Engineer: The target is PTS sugar transporter subunit IIB from Actinomycetes: MKILTVCGMGIGTSILLKMNTEKALKALGASADVEASDIGSARGAARTVDIVLISHDLAEQLGDVPAKVIEIQNFLSVDEISQKLAPEV

The starting antibody Fv, numbered sequentially along each chain, is: VH: EVQLVQSGAEVKKPGESLKISCKGSGYDSDYYYIGWVRQMPGKGLEWMGIIFPDTSDIRYSPSFQGQVTISADKSITTAYLQWSSLKASDTAMYYCARKIIGLKSMFLYWGQGTLVTVSS VL: DIVMTQTPLSSPVTLGQPASISCRSSQSLLLSDGSNGLSWLQQRPGQPPRLLIYKASNRFSGVPDRFSGSGAGTDFTLKISRVEAEDVGVYYCMQFKTDSATFGGGTKVEIK

Structure prediction before any mutation:
Amino acid sequence: MKILTVCGMGIGTSILLKMNTEKALKALGASADVEASDIGSARGAARTVDIVLISHDLAEQLGDVPAKVIEIQNFLSVDEISQKLAPEV
Amino acid sequence: EVQLVQSGAEVKKPGESLKISCKGSGYDSDYYYIGWVRQMPGKGLEWMGIIFPDTSDIRYSPSFQGQVTISADKSITTAYLQWSSLKASDTAMYYCARKIIGLKSMFLYWGQGTLVTVSS
Amino acid sequence: DIVMTQTPLSSPVTLGQPASISCRSSQSLLLSDGSNGLSWLQQRPGQPPRLLIYKASNRFSGVPDRFSGSGAGTDFTLKISRVEAEDVGVYYCMQFKTDSATFGGGTKVEIK
């Protein structure tokens, strides 16, 4: 399972979402390959993953991708990420 | 009172290796990035890349991918910039900068710079 | 990469007079929260860069109010309302929207 994290709050924020996604996976007892991308690279990177976790405000900019898109309201909330990932793992 | 202290000036010959450091202190956040910036003599600023020390995630500028190695040691709050084989064109001032990560992400603090001179 | 274009390259200014610096980006710098991923930096002679303005218009703590930033999308401006001797240096815009951040070419402000 491959997960792409995308956040549009500037340089490096997708890496913070990646870190919190990894924490959520550990709390769920699940494993996945998690990679971060900025919004400018996200459409290309999304073509090779199963799930895209994206901050809510960017979903339209991502456009249509073959992966399942999960919107995150608060990318700092491990609890929100865990709840939204649980059905998929 | 965040401070970034870089290692001292270096004089090297082409083909030599080099590792320069950026040590931080006074951090009030668990989440930060360290970025590296090159300034060639008389020229502007160039972004080289960024590291998130907590996960060791690195993002290089395309112009610097494969040209340098960025690394960090979280336990001593130190980031590194490294060349395996220096070129004369690597002669420049190198700055590190700390980005505080959170809802209002921004680069707040810069190191004093490390002058690297590469000449035969 | 997002190309950042600054004008003018040099801005000689009479002490106490205003200066205006333009920065244009090849792509929109709009972030997901509606703000813009653009900063203004000052580099005084022989010193490292320092942050003046973040998210296009917000002065960083300790920056004098004679510095102001404006603009959105692809067009941004830094203004110095009354240039002082300590304002001599090179000013850079920097986009931080993408992981491959980029700088403008710089604008040298000097007293004539």

Analyst: All structures and changes in binding here are predictions, not measurements.

Engineer: What does histidine in place of heavy-chain Phe52, in CDR-H2, do?

Analyst: That variant ranks lower. Phenylalanine rests against the target's helical residues Ile15 and Met19. Histidine is smaller and more polar, so it may cover them less well in this setting, but the variant has no reliable pose to confirm that.

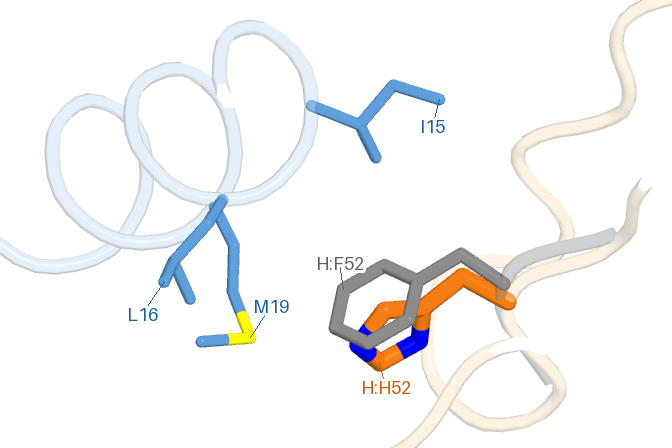
Histidine (orange) in place of heavy-chain Phe52 (gray), overlaid on the template's pose, with target Ile15, Leu16 and Met19 in blue. The close-ups each come from a single predicted structure, whose polar contacts are dashed; only those that persist from model to model count as bonds in the text.

Engineer: And tyrosine in place of light-chain Asp99, in CDR-L3?

Analyst: The predicted effect is negative. Aspartate hydrogen-bonds to the backbone of target Gly12, though it lies near the like-charged target Asp38. Losing that bond may outweigh any relief from repulsion, but tyrosine's placement is uncertain.

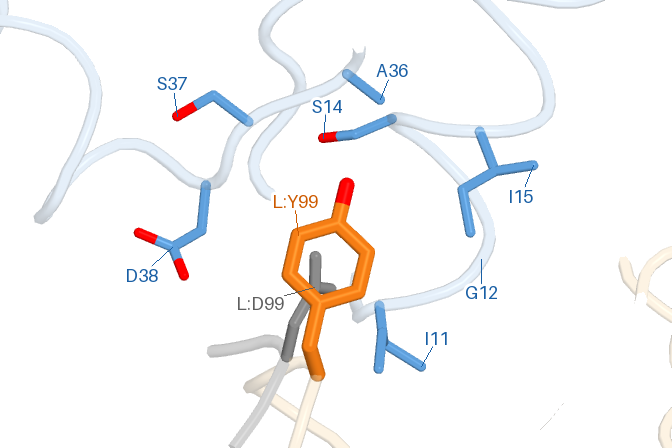
Tyrosine in place of light-chain Asp99, near target Gly12 and Asp38.

Engineer: How about lysine in place of light-chain Ser32, in CDR-L1?

Analyst: It is predicted to weaken binding. Serine fits against target Gly8 and Leu58, with a backbone-to-backbone hydrogen bond to Gly8. A long, charged side chain may not suit so close an approach, although its new contacts are unresolved.

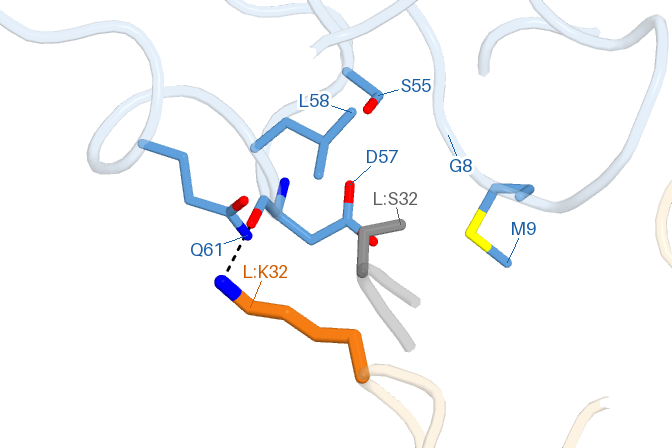
Lysine in place of light-chain Ser32, near target Gly8, Asp57 and Leu58.

Engineer: Suppose heavy-chain CDR-H2 takes leucine in place of Asp57 and phenylalanine in place of Arg59.

Analyst: The pair is computed to be unfavorable. Both original residues touch target Ile15, while Asp57 forms a salt bridge with target Lys18 and Arg59 hydrogen-bonds to the backbone of target Ala36. Nonpolar side chains can make neither polar link, which may explain the drop. The pose is uncertain, and neither swap can be blamed alone.

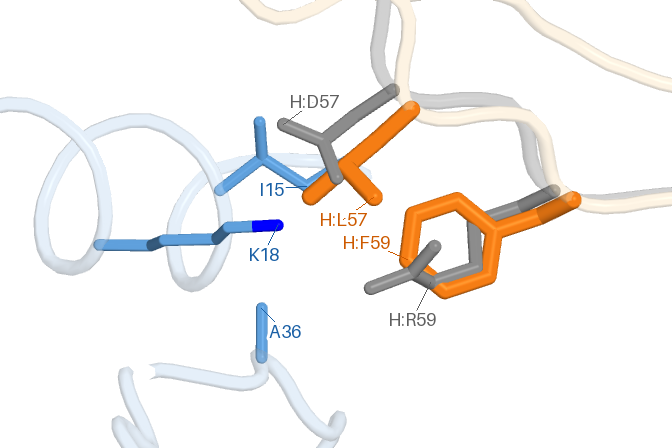
Leucine and phenylalanine in place of heavy-chain Asp57 and Arg59, overlaid on the template's pose beside target Ile15, Lys18 and Ala36.

Engineer: What about leucine in place of heavy-chain Tyr33, in CDR-H1?

Analyst: This variant ranks higher and becomes the template. Tyrosine touches target Gly12 and hydrogen-bonds to its backbone, whereas leucine leans on neighboring Ile11. Nonpolar contact with that target loop seems to make up for the lost bond.

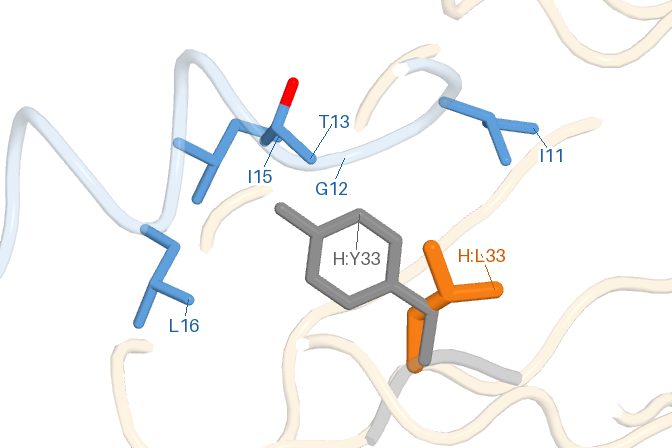
Leucine in place of heavy-chain Tyr33, near target Ile11 and Gly12.

Engineer: And leucine in place of heavy-chain Lys99, in CDR-H3?

Analyst: It is predicted to strengthen binding greatly, and it joins the template. Lysine lies against target Ile11 and leucine only grazes it, so the benefit may come from removing a charge beside a hydrophobic residue. Elsewhere, heavy-chain Tyr31 gains contact with target Asn20 and Leu76, and heavy-chain Phe52 with target Leu16. Some contacts go, including the bond from heavy-chain Arg59 to target Ala36.

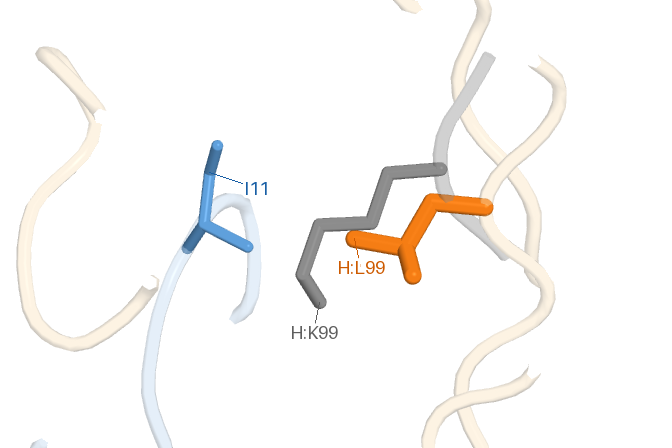
Leucine in place of heavy-chain Lys99, beside target Ile11.

Engineer: What happens with asparagine in place of heavy-chain Leu33, plus lysine in place of light-chain Ser32?

Analyst: That ranks far lower. In the template, Leu33 touches target Ile11, and Ser32 hydrogen-bonds to target Gly8 and Asp57. Both sites may be disrupted, though no dependable pose emerges. The lysine is unfavorable alone in the starting design, but asparagine's share is unknown.

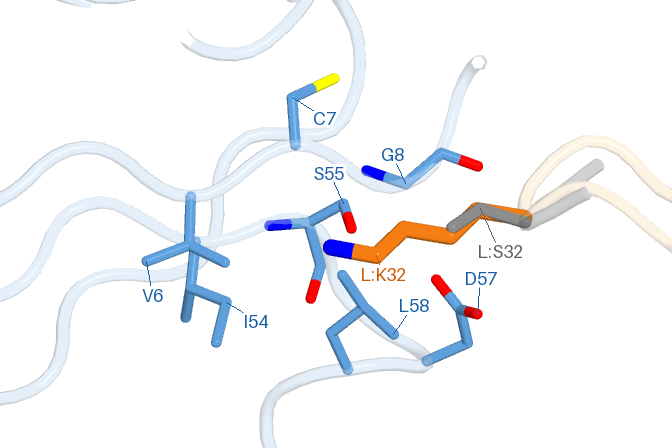
Lysine in place of light-chain Ser32, overlaid on the template's pose near target Gly8, Asp57 and Leu58.

Engineer: How does histidine in place of heavy-chain Phe52 fare on this template?

Analyst: Here the predicted effect is positive, and the swap is kept. Phenylalanine contacts target Ile15 and Leu16, while histidine contacts Ile15 and Met19. Heavy-chain Leu33, Asp57 and Leu99 also gain contact with target Gly12, Lys18 and Ile11, respectively. The template differs from the start only by its two new leucines, so they probably change how this ring fits.

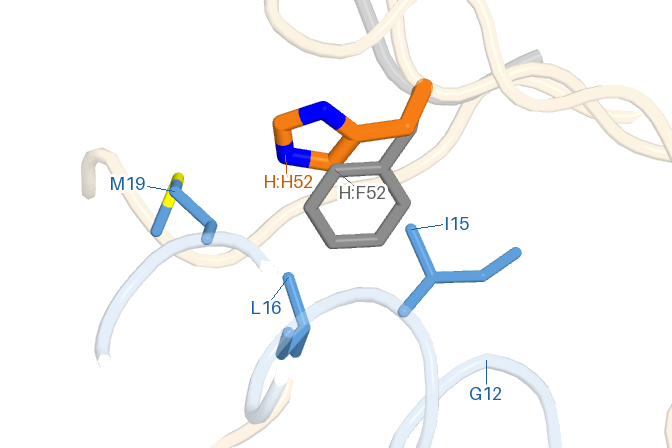
Histidine in place of heavy-chain Phe52, with target Ile15, Leu16 and Met19.

Engineer: What about arginine in place of heavy-chain Gly102, in CDR-H3?

Analyst: It is computed to be unfavorable. Glycine brushes target Phe75 and Leu76. Arginine only skims Leu76, and heavy-chain Leu103 loses its contact with that residue. A bulky charge may unsettle the loop beside this hydrophobic patch.

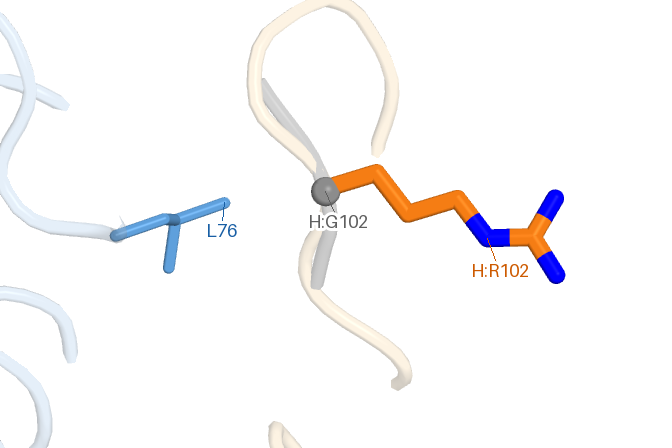
Arginine in place of heavy-chain Gly102, near target Leu76.

Engineer: And tyrosine in place of light-chain Leu31, in CDR-L1?

Analyst: The variant ranks lower. Leucine touches target Met9, and tyrosine reaches Gly10 as well. However, light-chain Ser32 loses its packing and hydrogen bonds with target Gly8, which may contribute to the drop.

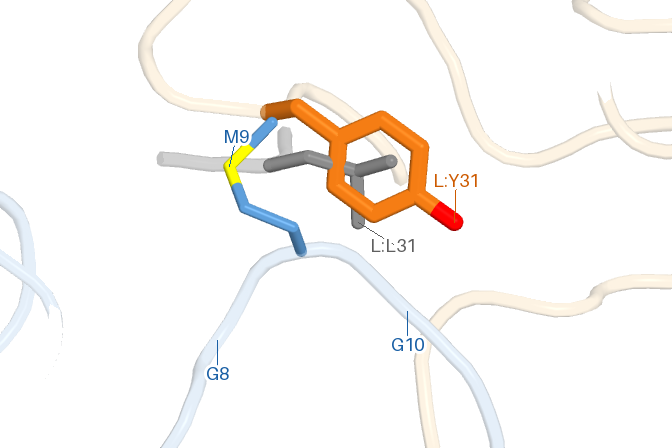
Tyrosine in place of light-chain Leu31, beside target Gly8, Met9 and Gly10.

Engineer: Take proline in place of heavy-chain Asp54, in CDR-H2, with threonine in place of light-chain Phe96, in CDR-L3.

Analyst: Together they are predicted to strengthen binding, so both enter the template. Proline, like aspartate, hardly reaches target Met19. Threonine keeps phenylalanine's packing and backbone hydrogen bond with target Ile11. Heavy-chain Asp30 and His52 gain contact with target Met19 and Leu16, respectively. Proline might stiffen its loop, but the swapped residues' contacts explain little, and neither earns the credit alone.

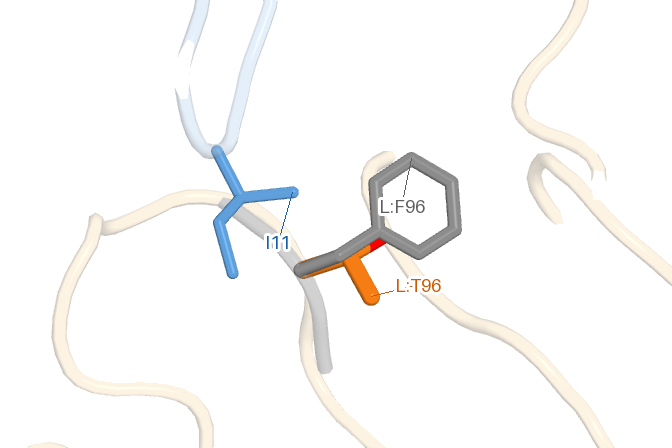
Threonine in place of light-chain Phe96, beside target Ile11.

Engineer: What does proline in place of heavy-chain Leu103, in CDR-H3, do?

Analyst: It ranks about the same, and leucine stays. Leucine spans target Asn74, Phe75 and Leu76, while proline touches only Leu76. The wider coverage apparently adds little.

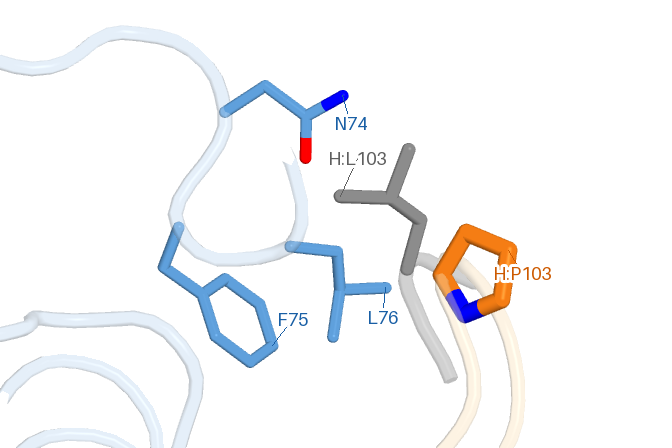
Proline in place of heavy-chain Leu103, near target Asn74, Phe75 and Leu76.

Engineer: And phenylalanine in place of light-chain Leu31?

Analyst: The predicted effect is neutral, so the template stands. The ring adds target Gly8 and Gly10 to leucine's Met9 contact, while light-chain Ser32 again loses its hold on Gly8. That loss alone therefore seems insufficient to explain tyrosine's result. Its hydroxyl or the different template may matter.

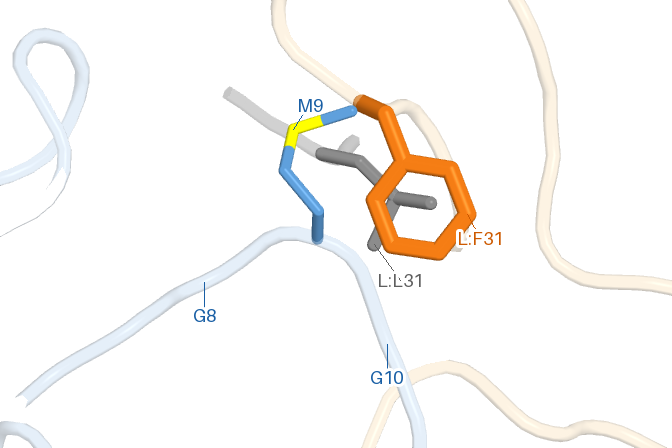
Phenylalanine in place of light-chain Leu31, beside target Gly8, Met9 and Gly10.

Engineer: How about tryptophan in place of heavy-chain Thr55, in CDR-H2, with asparagine in place of light-chain Leu31?

Analyst: The combination is computed to be unfavorable. Tryptophan keeps threonine's contact with target Met19 and adds a hydrogen bond to target Glu22, while asparagine still touches target Met9. These contacts don't explain the decline. A polar amide may suit methionine poorly, but the swaps cannot be separated.

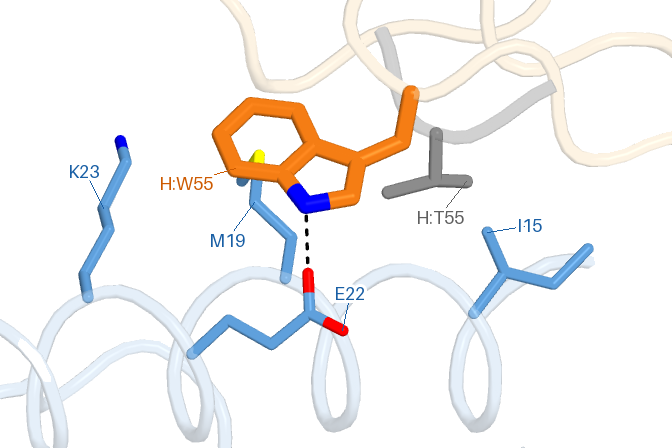
Tryptophan in place of heavy-chain Thr55, near target Met19 and Glu22.

Engineer: What about tyrosine in place of light-chain Lys97, in CDR-L3?

Analyst: It is predicted to weaken binding. Either side chain makes only glancing contact with target Gly10 and Ile11. Light-chain Ser32 trades its hydrogen bond to target Asp57 for simple packing, so the cost may be indirect.

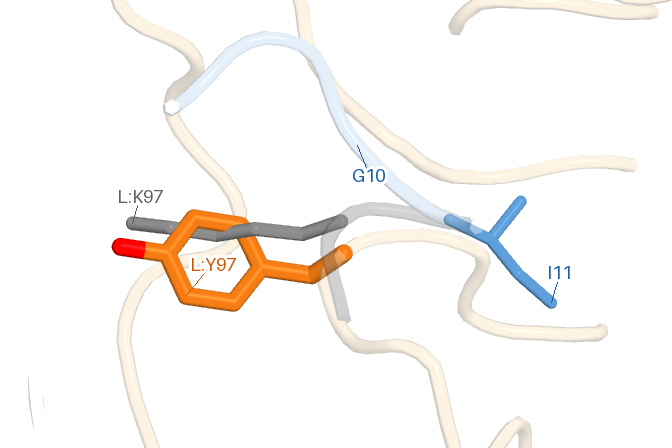
Tyrosine in place of light-chain Lys97, near target Gly10 and Ile11.

Engineer: Which design ranks highest overall?

Analyst: The one carrying heavy-chain Leu33, His52, Pro54 and Leu99 with light-chain Thr96. It ranks far above the start, and its interface is predicted with confidence: VH: EVQLVQSGAEVKKPGESLKISCKGSGYDSDYYLIGWVRQMPGKGLEWMGIIHPPTSDIRYSPSFQGQVTISADKSITTAYLQWSSLKASDTAMYYCARLIIGLKSMFLYWGQGTLVTVSS VL: DIVMTQTPLSSPVTLGQPASISCRSSQSLLLSDGSNGLSWLQQRPGQPPRLLIYKASNRFSGVPDRFSGSGAGTDFTLKISRVEAEDVGVYYCMQTKTDSATFGGGTKVEIK

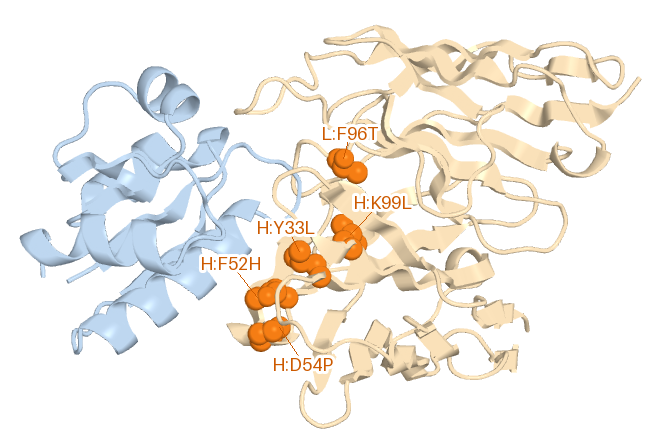
The whole final complex, with the target pale blue, the binder pale orange and side chains that differ from the start as orange spheres.

Engineer: So what does this target want from a binder?

Analyst: The predictions favor uncharged, largely nonpolar surroundings for target Ile11, supplied by heavy-chain Trp47, Ile50 and Leu99 and light-chain Thr96, with heavy-chain Leu33 beside target Gly12. That loop's backbone takes hydrogen bonds from the short side chains of light-chain Ser32 and Asp99 and from the backbone of light-chain Thr96.

Along the target helix bearing Ile15, Leu16 and Met19, they favor rings at heavy-chain Tyr31 and His52, with histidine preferred only once the two leucines are present. They also favor keeping the charged heavy-chain pair Asp57 and Arg59 for target Lys18 and the Ala36 backbone. Heavy-chain Pro54 and light-chain Thr96 are supported only together.

Nonpolar residues suit the flanks: leucine or phenylalanine at light-chain 31 against target Met9, and leucine or proline at heavy-chain 103 against target Leu76. The predictions disfavor lysine at heavy-chain 99 or light-chain 32, arginine at heavy-chain 102, and tyrosine at light-chain 31, 97 or 99.